User: Binding a surface that mixes hydrophobic side chains with charges and exposed backbone means covering the oily parts without leaving polar groups stranded. How does a 69-residue minibinder manage that on 2,3-bisphosphoglycerate-dependent phosphoglycerate mutase 1 from Gloeobacter violaceus?

Target: MAHLILIRHGQSLWNAANKFTGWVDVPLSERGRAEATIASCKLRDYRVNVCFTSMLMRAIETAVITLTECDDICGGKIPIIKHEADDENWHGWDNYDGDPAAELPIYPTATLDERYYGDLQGLDKAETTAKYGKEQVQIWRRSYSVRPPGGESLEDTRKRVYPYFTNRILGHIKQGDNVLVAAHGNSLRSIIMILETLSEEEVPKVELATGVPIVYELDKAAHMLSKAVLTN

Starting binder: MIPAQIPDGYLYANIIDDGEKTTIRFILFGKKKNGKPVAFFLQLELSKFKNIDEAIEEAKKKFKEFLEK

Structure prediction before any mutation:
């Protein structure tokens, strides 16, 4: 039995400004950092052995704050950001002499990046609605398979997330590791779809508040035993 | 992204260009004297430094001061 903890990054500057963000590397707002601090306190009775994030700083910062504000979450280990073994963009800096037994690895991965919004990135959501119509924007935001111009559908996002989640992340769960995943609304919807066996109609309706941990208890075969949403 | 081991722990850096300015965001990891793992966040505007190495040295200096509190 192991815990899988999912957290959508805290509020970003573009969440506060009501803009489509996607792959733009927008930082956390001050409120977003505070949300991650609160999440850490709510997780004080849990232990984490390994962490996965997107490559986007708002997810990485959320994970780091979550892991370090409450002493017991890391089990006395120091969280360390590490590269994936197959990261082709890794520049070869590997002379770190740390002690793996004393470290909690954090693995950023582009696979967990938010849905790519293509031409919508950076646009004000209200102005986009005025330009294209409420129905069209709703189709782009809430359909499983419909792509925004130049971007990804939720289905496309799930296709990149699925193999990484099932092999890399659930591999840790099957070994008895407690896992923290910090990512984004649509990339986490992809994970929740898998864990809860949601239909294509159900998954776009999943609501994910920024900075609110969702704790799954999984058996050794990685089947869901229970779910808890740690609201304020 | 710039992961690096440093004397007081570990440094992670990311460079962000928003079209108006370039910033470098640091997360520095280490332990306080009581053994508590800590993370220190710092953002610096890169144009205020001669090069990235000088910004990194400033981040290391601020982290050392943070650990000594």
């Amino acid at each position: 039995m192991a815990h899988l903890i999912l957290i959508r990054h805290g509020q970003s500057l573009w969440n506060a400004a009501n803009k489509f963000t996607g792959w733009v590397d927008v930082p956390l707002s001050e409120r977003g950092r505070a949300e991650a601090t609160i999440a850490s306190c709510k997780l004080r009775d849990y232990r984490v052995n390994v962490c996965f994030t997107s490559m986007l700083m708002r997810a990485i910062e959320t994970a780091v704050i979550t892991l370090t504000e409450c002493d017991d979450i890391c089990g006395g280990k120091i969280p360390i950001i590490k590269h994936e073994a197959d990261d082709e963009n890794w520049h070869g800096w590997d002379n770190y002499d740390g002690d793996p037994a004393a470290e909690l690895p954090i693995y950023p991965t582009a696979t967990l990046d938010e849905r790519y919004y293509g031409d919508l990135q950076g646009l004000d959501k209200a102005e986009t609605t005025a330009k294209y119509g409420k129905e069209q924007v709703q189709i782009w935001r809430r359909s499983y398979s419909v792509r925004p111009p130049g971007g990804e559908s939720l289905e496309d996002t799930r296709k990149r997330v699925y193999p990484y989640f099932t092999n890399r992340i659930l591999g840790h769960i099957k070994q008895g590791d407690n896992v923290l995943v910090a990512a984004h609304g649509n990339s986490l919807r992809s994970i929740i779809m898998i864990l809860e066996t949601l239909s294509e109609e159900e998954v776009p309706k999943v609501e994910l508040a920024t900075g609110v941990p969702i704790v799954y208890e999984l058996d050794k075969a990685a089947h869901m035993l229970s779910k808890a949403v740690l609201t304020n | 992204m710039i992961p690096a081991q440093i004397p007081d722990g570990y440094l992670y850096a990311n460079i962000i260009d928003d079209g108006e300015k370039t910033t470098i965001r640091f997360i520095l990891f280490g332990k306080k004297k009581n053994g508590k793992p800590v993370a220190f966040f710092l953002q610096l505007e890169l144009s205020k430094f001669k090069n990235i190495d000088e910004a990194i040295e400033e981040a290391k200096k601020k982290f050392k001061e943070f650990l000594e509190k």

Advisor: Every structure and binding effect discussed here is computed, not measured. The starting binder, our first working design, has no reliably predicted placement on the target.

User: Imagine it with A4L/Y10W/I16N/G30F. How does its affinity compare?

Advisor: Predicted affinity is lower. These substitutions span the binder's first three strands, but neither version docks convincingly, so contacts cannot explain the loss.

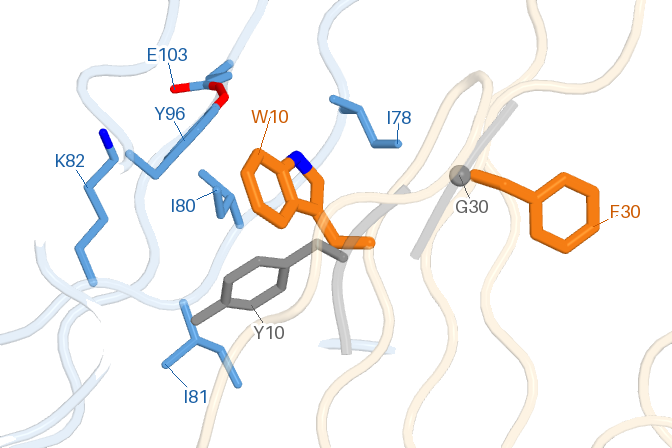
Y10W and G30F near target I78, I80 and Y96, with old side chains gray, new ones orange and target residues blue. In every panel, a dashed line is a polar contact in that particular model; the text follows the consensus of the predictions, so the two can differ.

User: Could N14R cost the binder some grip?

Advisor: No, the predicted grip tightens, and a defined pose appears. From strand 2, binder R14 forms a salt bridge with target D25, hydrogen-bonds to the backbone of target M55 and rests against target M57. Arginine's reach and charge probably allow what asparagine cannot. N14R enters the working design.

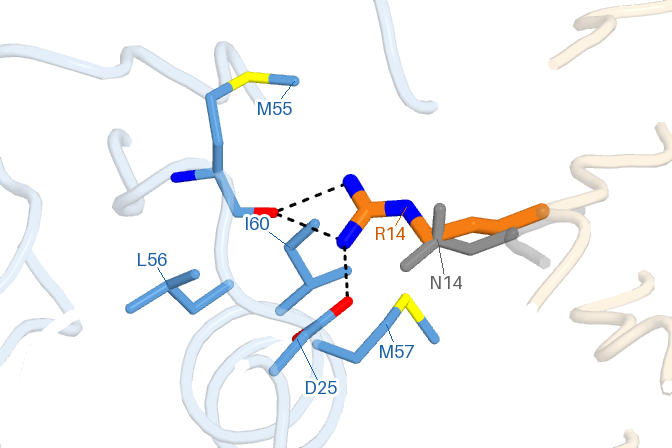
N14R near target D25, M55 and M57.

User: True or false: with P37H, the binder holds less well than the working design.

Advisor: True, by prediction. On strand 4, proline grazes the target around C74 and P79. Histidine hydrogen-bonds to the target's G76 backbone and meets its K77 and I78. Meanwhile, binder Y10 trades target I78, Y96 and E103 for hydrogen bonds to the target's backbone, possibly a poor exchange.

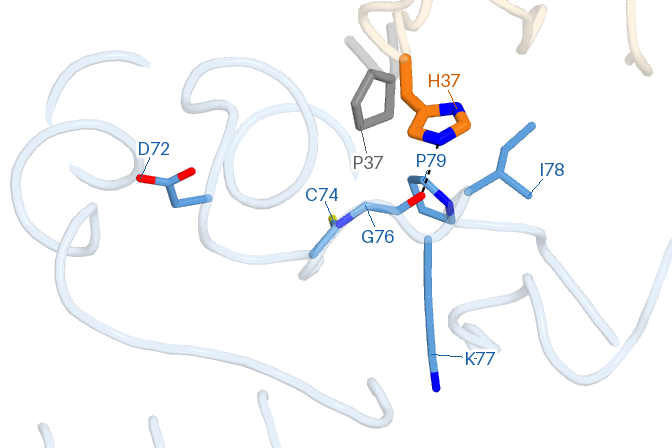
P37H near target G76, K77 and I78.

User: Does A39H enhance affinity?

Advisor: No, predicted affinity is diminished. This strand 4 alanine brushes V64 and T68 on a target helix, and histidine leaves no dependable pose. There may be too little room for a ring.

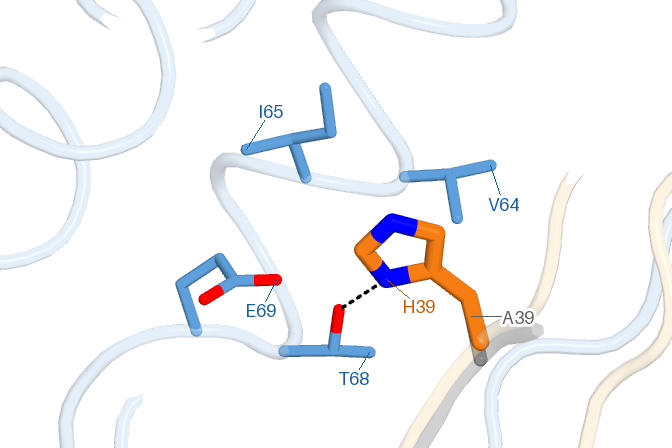
A39H near target V64 and T68.

User: Suppose the next round brings Q5F/Y12S/K31S/F41V. How does that compare?

Advisor: Predicted affinity is far lower, with no settled pose. Beforehand, binder Q5 contacts target Y96 and D97, binder Y12 covers target I81, binder K31 reaches target G76 and I78, and binder F41 lies on target E61, V64 and I65. Shrinking two aromatics may strip away packing, though no single substitution can be blamed.

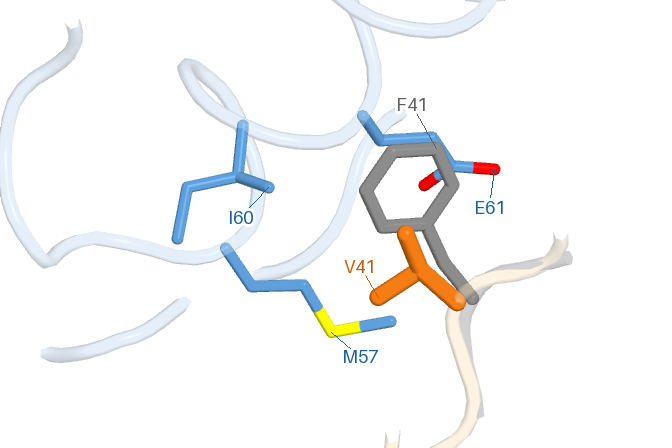
F41V near target M57, I60 and E61, with the old binder laid onto the new pose.

User: Could Y12E loosen the grip?

Advisor: No, the modelled grip stays about the same. On strand 2, glutamate keeps tyrosine's contact with target I81 and adds a hydrogen bond to target H83. Binder M1 gains packing, but binder Y10 loses target I78 and E103, so the effects may cancel. The working design keeps tyrosine.

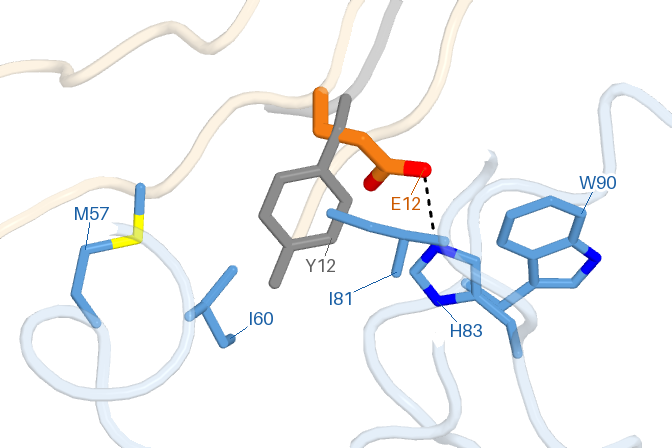
Y12E near target I81 and H83.

User: True or false: M1W weakens binding.

Advisor: True, it is predicted to bind less well. The binder's N-terminal methionine leans on target M55, whereas with tryptophan the placement becomes uncertain. A rigid ring may fit less easily than a flexible chain.

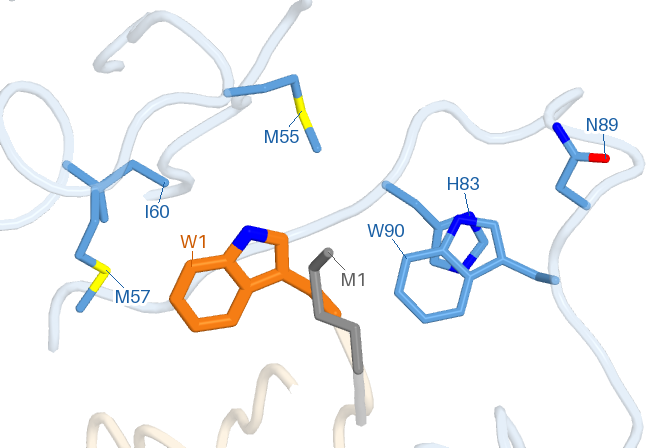
M1W near target M55 and W90.

User: Does P3Q improve on the working design's affinity?

Advisor: Yes, computed affinity is enhanced. On strand 1, proline contacts target W90. Glutamine keeps that contact, adds target W93 and hydrogen-bonds to the backbone of target I81. Its amide plausibly helps by offering a bond that proline's ring cannot. P3Q is carried forward with N14R.

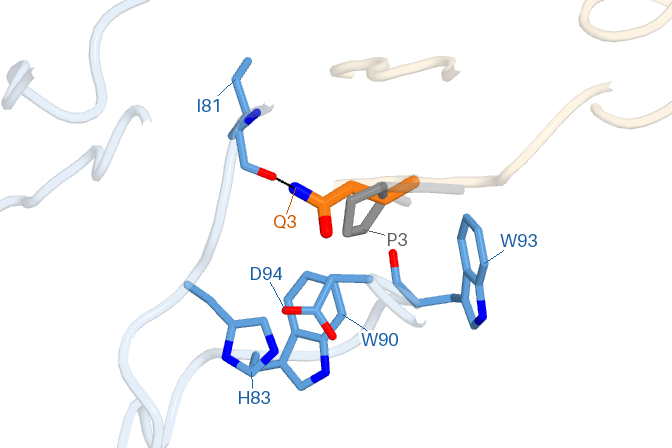
P3Q near target I81, W90 and W93.

User: Picture that design with A4F. Where does its affinity stand?

Advisor: Lower, in the prediction. Alanine on strand 1 only skims target W93, and phenylalanine likewise just skims target W93 and N95. Neighboring binder residues gain contacts, but binder I27 loses target M57, which may outweigh them.

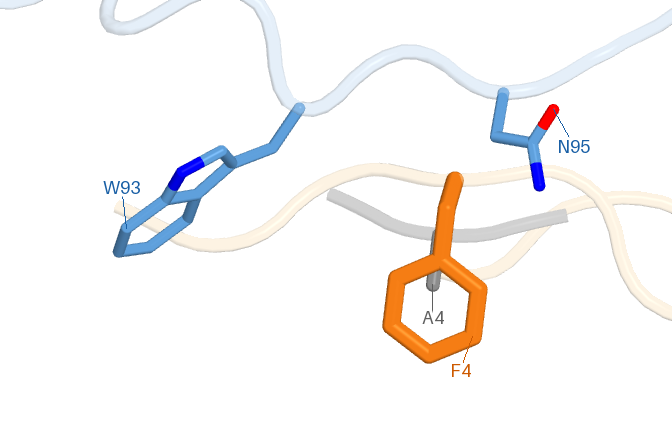
A4F near target W93 and N95.

User: Could Q5K/R14K/L28I/K31A cost some grip?

Advisor: Yes, the predicted grip loosens greatly, and no clear pose remains. In the working design, binder Q5 touches target W93, binder K31 touches target I78, and binder L28 has no steady partner. Lysine may not reproduce binder R14's links to target D25, M55 and M57, but this round cannot isolate that.

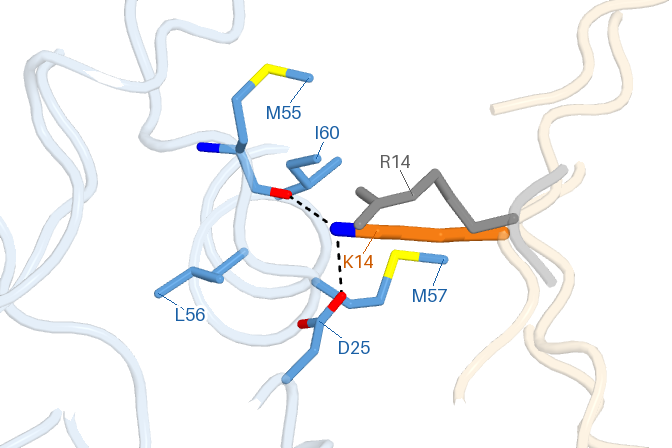
R14K near target D25, M55 and M57.

User: True or false: Q5K alone makes it bind less well.

Advisor: False; it is expected to bind about as well. This strand 1 position swaps packing against target W93 for a hydrogen bond to the backbone of target D97, while binder Q3 gains backbone bonds. Q5K is not adopted this round, and alone it seems unlikely to explain the previous loss.

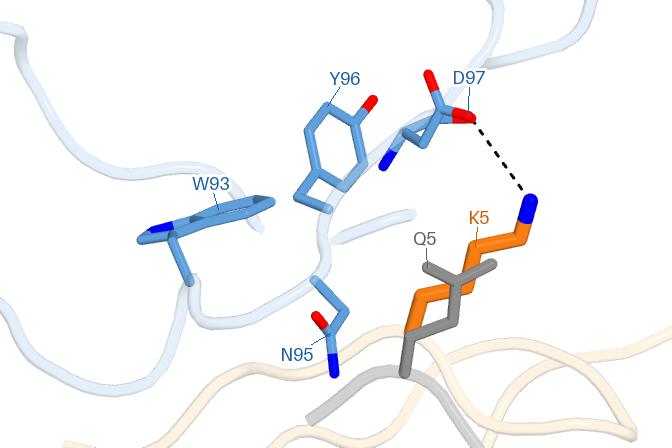
Q5K near target W93 and D97.

User: Does Y10F show enhanced affinity?

Advisor: No, predicted affinity is probably diminished. On strand 2, both rings contact target I80 and Y96, but phenylalanine exchanges target W93 for I78. The hydroxyl may matter, although it has no hydrogen bond to the target in the working design, so the cause is unclear.

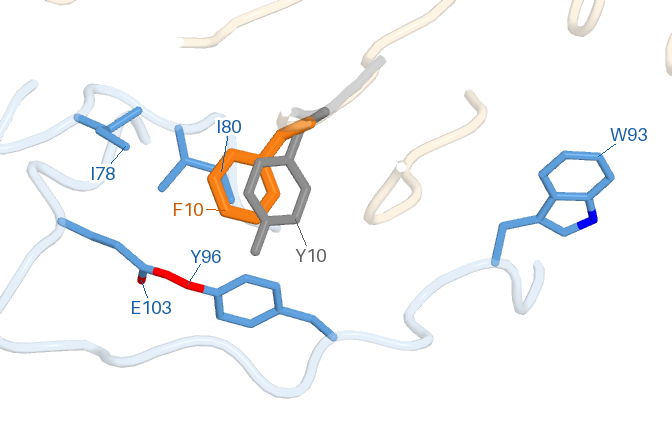
Y10F near target I78, I80, W93 and Y96.

User: Imagine Q3R as the only difference. How does affinity compare?

Advisor: It is probably lower, as modelled. Arginine keeps glutamine's bond to the target's I81 backbone and gains contacts, including a salt bridge with target D94. However, it leaves target W93 and approaches the positive charge of target K82, where repulsion may offset those gains.

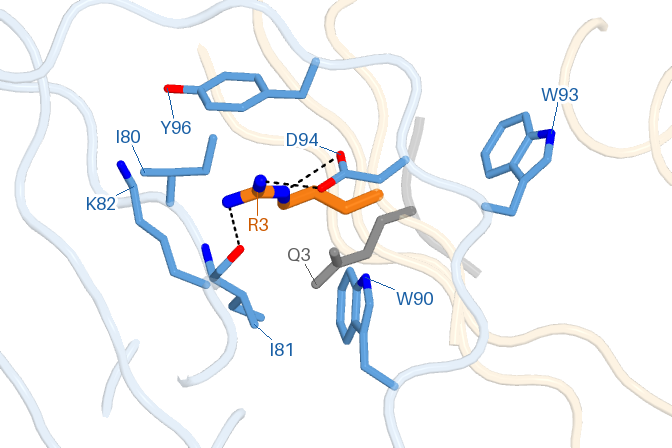
Q3R near target I81, K82 and D94.

User: Could Q5P weaken the hold?

Advisor: No, the predicted hold is roughly unchanged. Proline rests against target W93 as glutamine does, suggesting that the amide is dispensable here. Binder Q3 shifts its hydrogen bond from the backbone of target I81 to that of W93. The working design stays as it is.

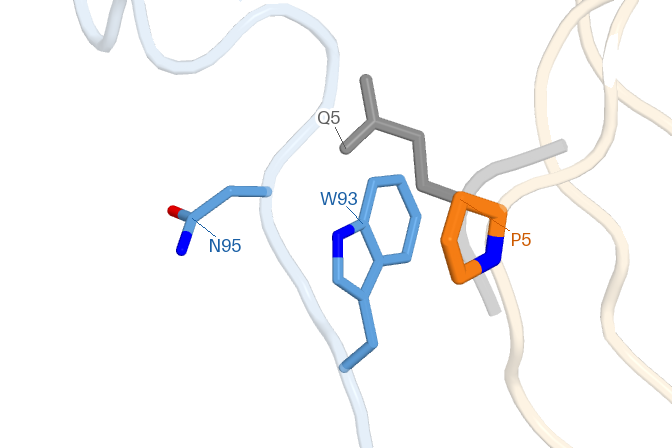
Q5P near target W93 and N95.

User: True or false: with Q5K/I16V/L28I/G30V, the binder no longer binds as well.

Advisor: False; it is predicted to bind far better, and all four are kept. Binder K5 gives up target W93 and only grazes target N95. On strand 2, binder V16 settles against target D25, which isoleucine merely brushes. On strand 3, binder I28, like leucine, has no lasting target contact, while V30 adds a light touch on target I78.

Elsewhere, binder D18, R25 and F29 gain packing against target P27, M57 and I78, respectively. Valine and isoleucine favor strands, so a steadier sheet is a possible explanation, but no substitution can be credited individually.

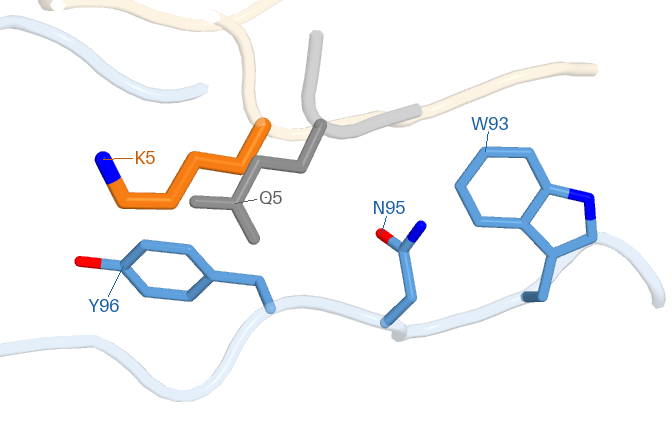
Q5K near target W93, N95 and Y96.

User: Which design is best overall?

Advisor: The one carrying P3Q/Q5K/N14R/I16V/L28I/G30V. It is predicted to bind far better than the start, with moderate confidence in its interface.

Final binder: MIQAKIPDGYLYARIVDDGEKTTIRFIIFVKKKNGKPVAFFLQLELSKFKNIDEAIEEAKKKFKEFLEK

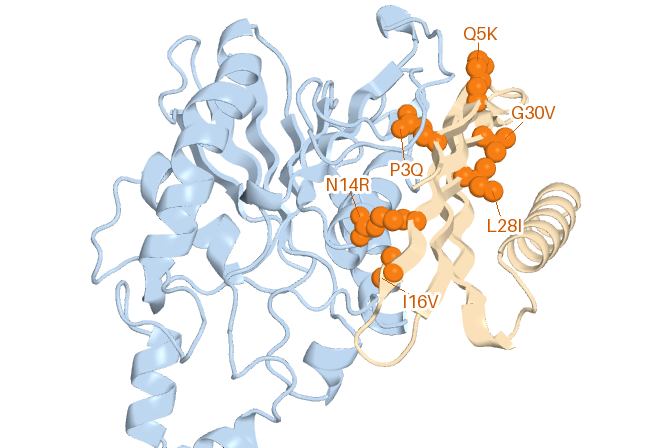
The final complex, with the target pale blue, the binder pale orange and side chains that differ from the start as orange spheres.

User: What does this target want from a binder?

Advisor: The predictions favor a hydrophobic sheet face with well-placed polar anchors. Binder Y10, Y12, F29 and P37 cover the target strand from I78 to I81, while binder I27 and F41 meet the target helix around V64. Among polar groups, they favor arginine at binder position 14, facing target D25, and neutral glutamine at position 3, reaching the target's I81 backbone. Binder R25 and K36 add modelled salt bridges to target E61 and D71, though neither is tested by substitution.

Binder V16, I28 and V30 are favored as a group with K5. Binder position 5 also tolerates proline, and position 12 tolerates glutamate. The predictions argue against the bulky rings tried at binder positions 1, 4, 37 and 39, and probably against arginine at 3 or removing the hydroxyl at 10.